A tryptophan, with its broad, flat indole ring, sits on a helix in the middle of the site considered here, with arginines and aliphatic side chains nearby. It belongs to a four helix bundle protein from an Acidobacteriota bacterium, and the sequence may be just one domain of that protein. The binder is a nanobody of 120 residues.

Target: MTPQQLRQRTKAFAIAIIRFCRSLPKTDEARTISWQLLRCGPAIGANYRATCRSRSDKDFIAKLGVVIEEADETAFRLEVLVEAEIVRAAATKSLDKEVDELVRIFVSSRETARRNRRLRRAAKRPNANREPRT

Starting nanobody: QVQLQESGGGLVQAGGSLRLSCAASGSISSFEGTDWDRQAPGKQRELVATILSNGITFYADSVKGRFTISRDNAKNTVYLQMNSLKPEDTAVYYCNAGEKIGKNFAKTYWGQGTQVTVSS

Predicted complex (target, then binder):
Amino acid sequence: MTPQQLRQRTKAFAIAIIRFCRSLPKTDEARTISWQLLRCGPAIGANYRATCRSRSDKDFIAKLGVVIEEADETAFRLEVLVEAEIVRAAATKSLDKEVDELVRIFVSSRETARRNRRLRRAAKRPNANREPRT
Amino acid sequence: QVQLQESGGGLVQAGGSLRLSCAASGSISSFEGTDWDRQAPGKQRELVATILSNGITFYADSVKGRFTISRDNAKNTVYLQMNSLKPEDTAVYYCNAGEKIGKNFAKTYWGQGTQVTVSS
């Protein structure tokens, strides 16, 4: 999946979360979770766009960590809606599947970036001069 | 305990404007979000506008392009600017806000409402 495809996919997810929140019951507990979802759901795509502007592996890894945190929070809030019986499980099924897939993609991308950074750093230090002593 | 007080309602001719205020007795910077709802006689309560703690806003389709929600953290007040008013906008307007309690919950508060009447 290209970065452009993932930017479009996370934007589509943001729109789906907004539409879903529009359909929630008008109860106090649903309003609380709606406000939280309207923040964290769209934040996935917004922070991913910032990750695409990274200028170093360290910066990319750190910004991608923020994207993963927003996706994890979104998944948690959707689970709470179902487990608190605010909505039926069918109502979140497609959103649950999509956020789970996004988390897997972002975790995999971060691990690839971590591995590549380690390999690049090892190439810059081809030898240890000698074993440390006292 | 937070108290919310709406003001700025009244009678206005169609096409006119009003600005509603929702003044909080505590800091609004701790709010997860604030909604404006309205209820016309014999109708269900309707969500009109939302502003989140990060400043993002949402609107009902019936008011998009005419109404603007905003806030002033220094004055602990949320506003609803209502332009191009129509008789269909006639309702009691309520503000509703959630103050964070702990990391996963908010306590919600409601104002008493302010009447808006739009005459043709």

Every structure and outcome here is computed, and none has been tested by experiment. Residues are numbered sequentially along each chain, without an antibody numbering scheme. That tryptophan is the target's W35, and mutations always refer to the binder. Each mutant is built on and compared with the reference, the best design so far, which at first is the starting nanobody.

## Glutamate at 58

Q: Does F58E hurt or help predicted binding to the target?

A: It hurts, badly. In the reference, F58 of CDR2 rests against the target's I18 and L38. The mutant cannot be placed on the target with confidence. Glutamate probably fails because it brings a charge, costly to strip of water, to a greasy patch that suits an aromatic ring.

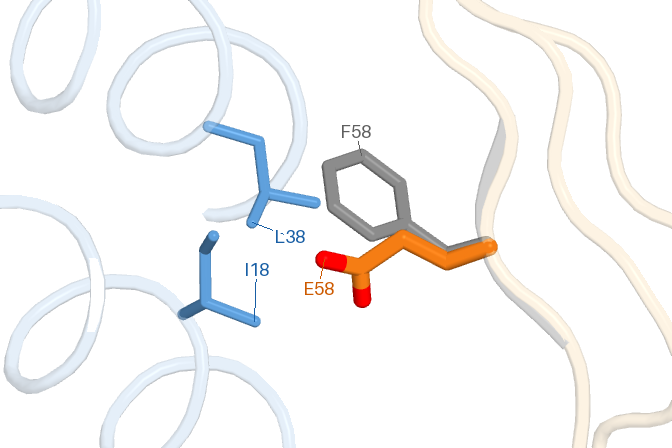
F58E laid onto the reference pose beside the target's I18 and L38, with the old side chain gray, the new one orange and target residues blue. Throughout, dashed lines are the polar contacts of just the one model drawn; the description keeps to bonds found in a majority of the models.

## Glutamine at 52

Q: Does L52Q weaken the modelled interaction?

A: Yes, it weakens it greatly. L52 of CDR2 nestles against the target's W35, L38 and R39, whereas the glutamine mutant has no reliable binding pose. The two side chains are similar in size, so the likely problem is exchanging a branched hydrocarbon for a polar amide.

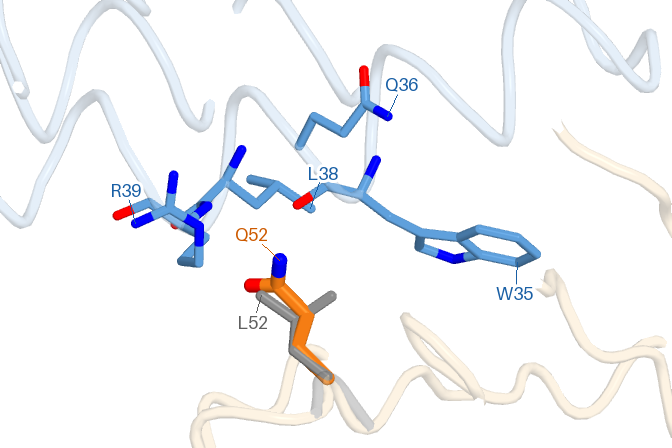
L52Q laid onto the reference pose, with the target's W35, Q36, L38 and R39.

## Phenylalanine at 35

Q: Does D35F strengthen the binder's predicted hold?

A: No, predicted binding gets much weaker. The binder's D35, in CDR1, forms a salt bridge with the target's R31 and both hydrogen-bonds to and leans against the target's W35. Phenylalanine can make neither polar interaction, and its bulk may also be hard to accommodate. No dependable pose emerges.

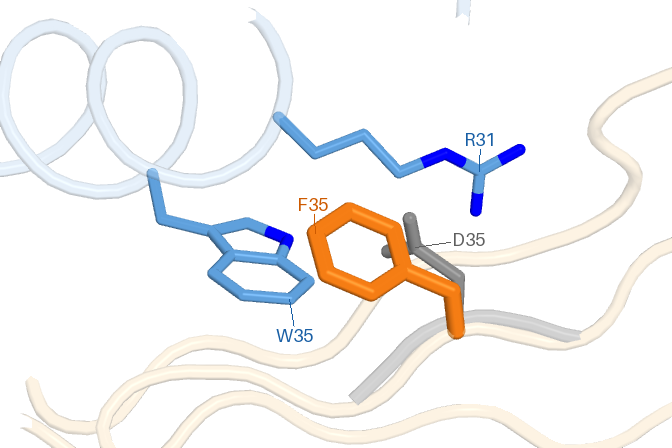
D35F laid onto the reference pose, with the target's R31 and W35.

## Threonine at 35

Q: Is computed binding enhanced by D35T?

A: No, it is diminished, though less severely than with phenylalanine. Threonine is small and can hydrogen-bond, but it has no charge to offer the target's R31, and the pose is again uncertain. Together these mutants suggest that the carboxylate itself matters.

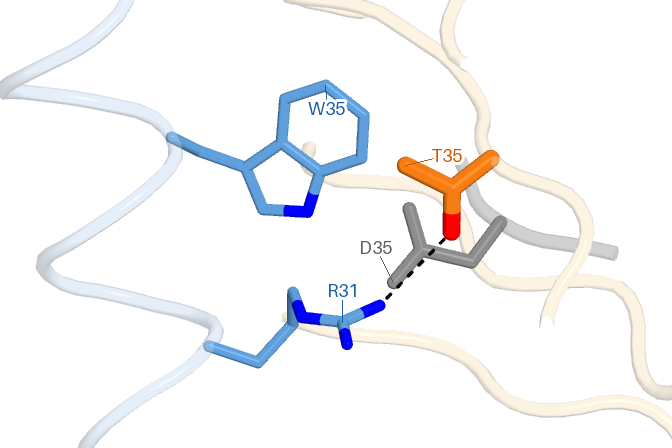
D35T beside the target's R31 and W35.

## Tyrosine at 98

Q: Is G98Y expected to hurt or help binding?

A: It is expected to hurt a great deal. G98 of CDR3 only grazes the target's W35, and with tyrosine there the complex cannot be modelled confidently. A light contact need not mean spare room: glycine may be what lets the indole come close, or what lets the loop take its shape.

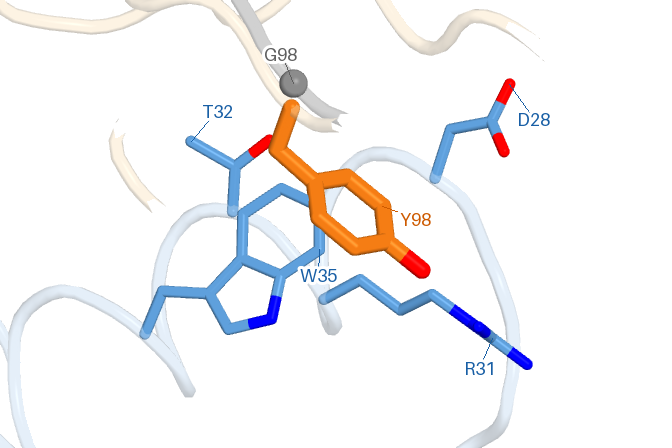
G98Y laid onto the reference pose, with the target's D28, R31, T32 and W35.

## Asparagine at 106

Q: Does A106N weaken the predicted interaction?

A: Yes, it does. A106 of CDR3 just brushes the target's T32, and the mutant's placement is uncertain. A larger, polar side chain may fit poorly here, but so faint a contact does little to explain the loss.

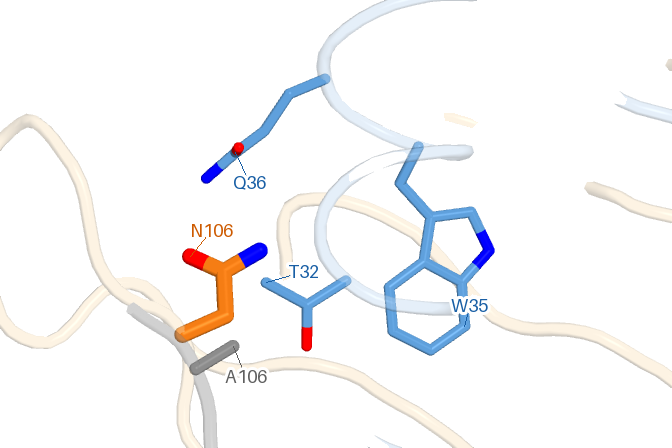
A106N near the target's T32, W35 and Q36.

## Glycine at 53

Q: Does S53G strengthen the binder's hold in the model?

A: Yes, it strengthens predicted binding. Neither serine nor glycine at this CDR2 position keeps steady contact with the target. The gains appear elsewhere: the backbone of the binder's Y59 hydrogen-bonds to the target's R22, and the binder's D61 forms a salt bridge with the same arginine. Glycine may let CDR2 settle differently, though no local contact accounts for this. S53G is carried forward into the reference.

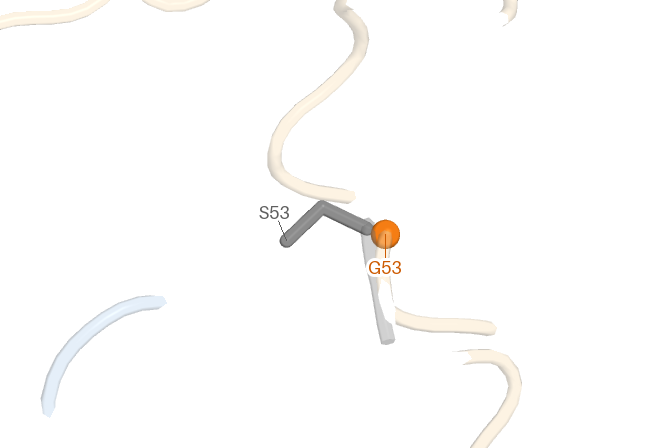
S53G, with no target residue near enough to be drawn.

## Isoleucine at 50, aspartate at 98

Q: Is predicted binding enhanced by T50I/G98D?

A: No, it is sharply diminished. In the reference, T50 of CDR2 lightly touches the target's W35 and L38, and G98 skims the same tryptophan. The double mutant yields no trustworthy pose. Either mutation could be responsible, although the result agrees with G98Y in suggesting little room for a side chain at 98.

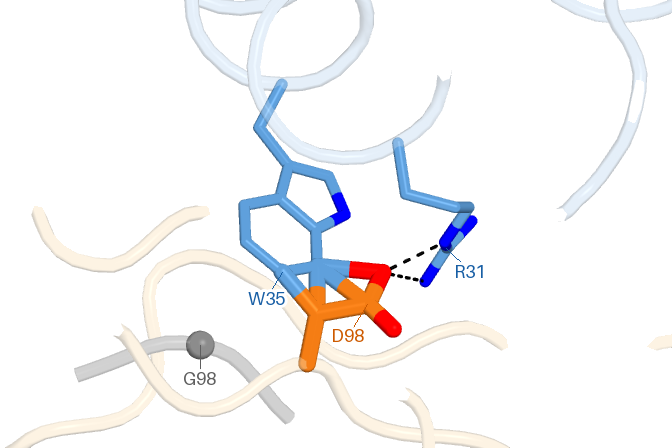
G98D, from the double mutant, beside the target's R31 and W35.

## Arginine at 33

Q: Does G33R hurt or help binding, as computed?

A: It hurts severely. G33 of CDR1 is another glycine in glancing contact with the target's W35, and the mutant finds no convincing placement. Arginine could crowd the indole, strain the loop or repel the target's nearby R31.

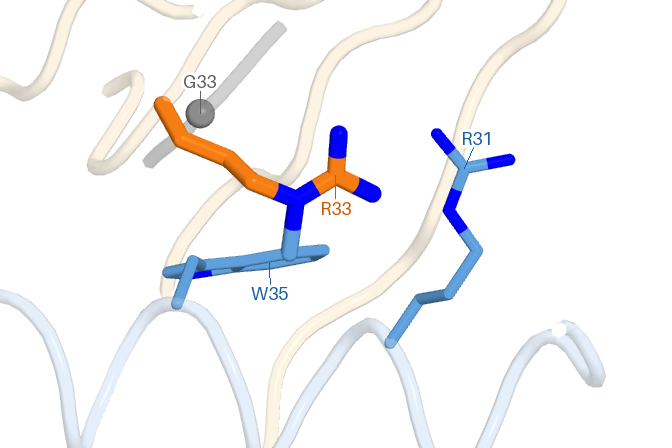
G33R beside the target's R31 and W35.

## Proline at 52

Q: Is L52P predicted to weaken the interaction?

A: Yes, and by a wide margin. The leucine's fit against the target's W35, L38 and R39 gives way to an unresolved pose. Proline is nonpolar, but it lacks leucine's reach and constrains the backbone. Taken with L52Q, this suggests that the position needs both hydrophobicity and a suitable shape.

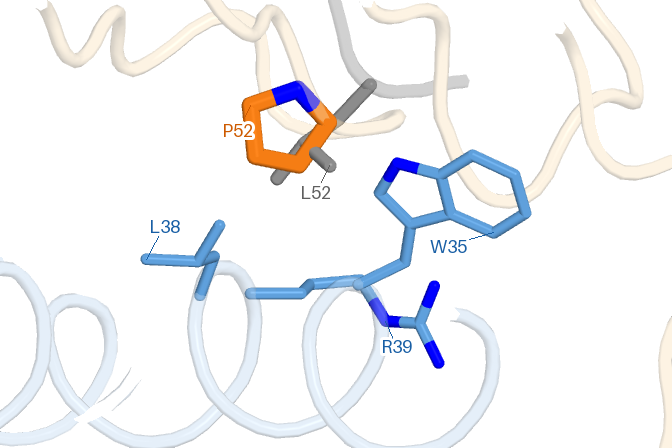
L52P beside the target's W35, L38 and R39.

## Asparagine at 35, leucine at 58

Q: Does D35N/F58L strengthen the modelled hold on the target?

A: No, modelled binding gets far weaker. Both mutations look conservative, yet asparagine removes the charge that pairs with the target's R31, and leucine offers less surface than phenylalanine to the target's I18 and L38. The resulting pose is unreliable, and the two contributions cannot be separated.

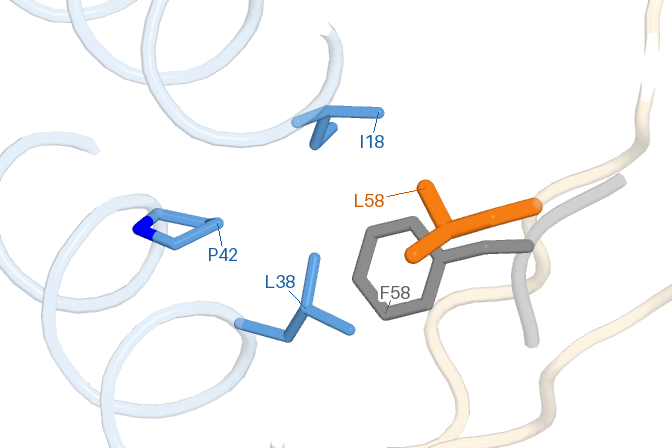
F58L, from the double mutant, with the target's I18, L38 and P42.

## Arginine at 33, isoleucine at 108

Q: Is binding expected to be enhanced by G33R/T108I?

A: No, the prediction is much poorer. T108 of CDR3 hydrogen-bonds to the target's D28 and lies against D28 and W35, while G33 sits at the edge of that indole. The mutant has no well-defined pose. Since G33R alone is already very damaging, this says little about isoleucine at 108.

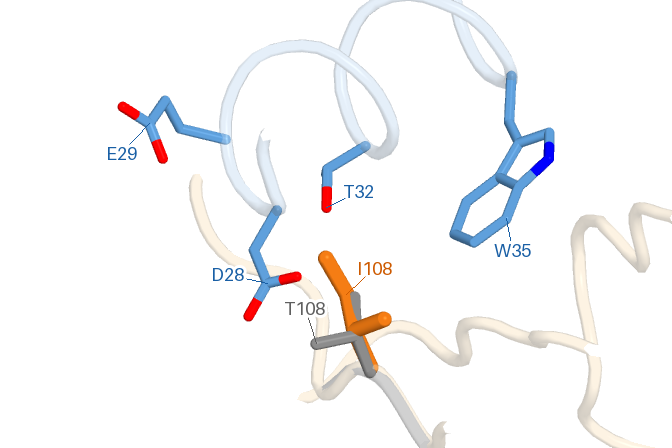
T108I, from the double mutant, laid onto the reference pose with the target's D28, E29, T32 and W35.

## Glycine at 104

Q: Does N104G hurt or help predicted binding?

A: It hurts. N104 of CDR3 hydrogen-bonds to the target's R77, which glycine hardly reaches. The binder's D35 gains close contact with the target's R31, but its K100 now lies near R77, like charge beside like charge, and its Y59 and D61 let go of the target's R22. The loss may reflect this wider shift as well as the missing amide.

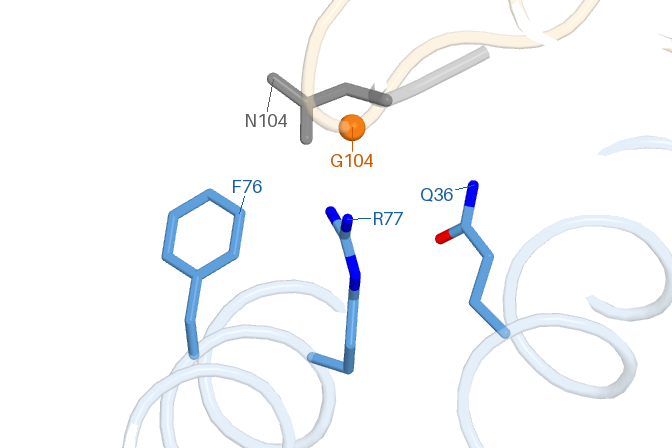
N104G with the target's Q36, F76 and R77.

## Isoleucine at 54, glycine at 59

Q: Does N54I/Y59G weaken the computed interaction?

A: Yes, it weakens it substantially. In the reference's CDR2, N54 makes marginal contact with the target's R39, and Y59 bonds to the target's R22 through its backbone. No credible pose remains. Glycine could still make a backbone bond, so the contacts leave the cause unclear; losing the tyrosine's support for the fold is one possibility.

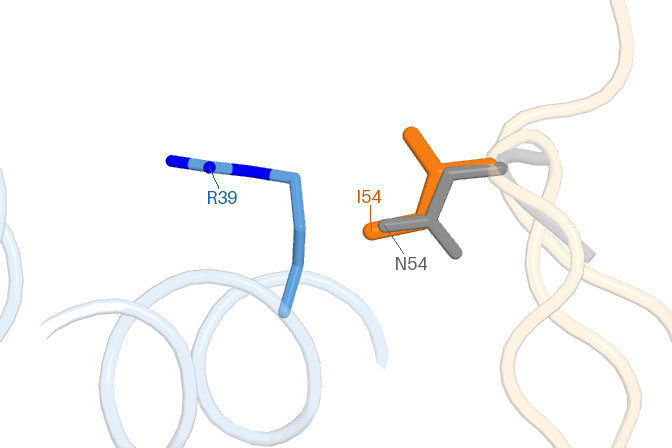
N54I, from the double mutant, laid onto the reference pose beside the target's R39.

## Serine at 34, arginine at 108

Q: Does T34S/T108R strengthen the predicted hold?

A: Yes, predicted binding strengthens. In CDR1, S34 grazes the target's W35 just as threonine does. R108 gives up the hydrogen bond to the target's D28 but lies along D28, R31 and W35, and hydrogen-bonds to the target's T32 and the backbone of R31. This broader contact may outweigh placing a positive charge near R31, and also the loss of the binder's Y59 and D61 links to R22 and its N104 bond to R77. Neither mutation is tested alone, so the credit cannot be assigned. Both enter the reference.

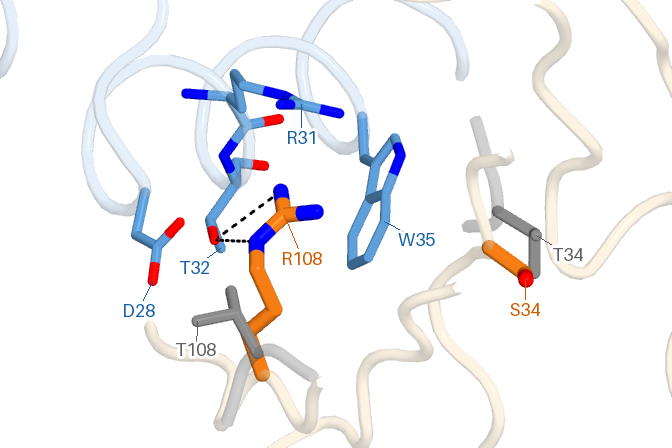
T34S/T108R with the target's D28, R31, T32 and W35.

## Isoleucine at 108

Q: Is modelled binding enhanced by R108I?

A: Yes, it is enhanced. Isoleucine keeps the contact with the target's D28, R31 and W35, shedding both the arginine's hydrogen bonds and its repulsion with R31. Elsewhere, the binder's N104 regains its bond to the target's R77 and its A106 settles against the target's T32, although its R45 now approaches R31. Nonpolar contact therefore seems to count for more at 108 than hydrogen bonding. R108I is kept.

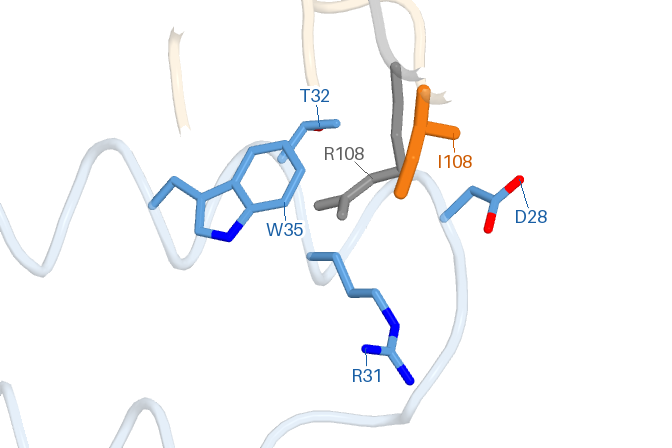
R108I with the target's D28, R31, T32 and W35.

## What the target wants

The best design overall is T34S/S53G/T108I relative to the start. It is predicted to bind far better than the starting nanobody, with a confidently modelled interface.

Final nanobody: QVQLQESGGGLVQAGGSLRLSCAASGSISSFEGSDWDRQAPGKQRELVATILGNGITFYADSVKGRFTISRDNAKNTVYLQMNSLKPEDTAVYYCNAGEKIGKNFAKIYWGQGTQVTVSS

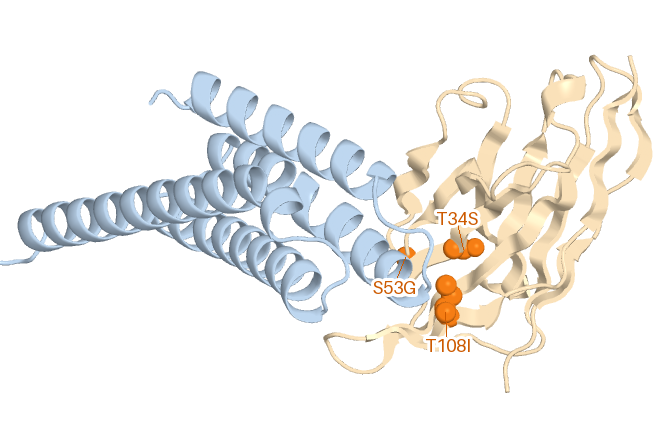
The whole final complex, with the target pale blue, the binder pale orange and the side chains that differ from the start as orange spheres.

The predictions favor a binder that closely surrounds the target's W35, here with its E32, D35, L52, N96 and I108. They favor aspartate at binder position 35, which bonds to the indole and joins the framework's D37 in pairing with the target's R31. The nonpolar surface calls for leucine at 52, against the target's W35, L38 and R39, and phenylalanine at 58, against I18 and L38.

In CDR3, the predictions prefer isoleucine to arginine at 108, alanine to asparagine at 106, and asparagine to glycine at 104, where it meets the target's F76 and R77. Glycine at 53 is favored, apparently indirectly, while serine at 34 has no separately established benefit.

They argue against removing the charge at binder position 35, putting polar side chains at 52 or 58 or proline at 52, and filling in the glycines at 33 and 98. Beside this tryptophan, even a residue that makes almost no contact may have no room to grow.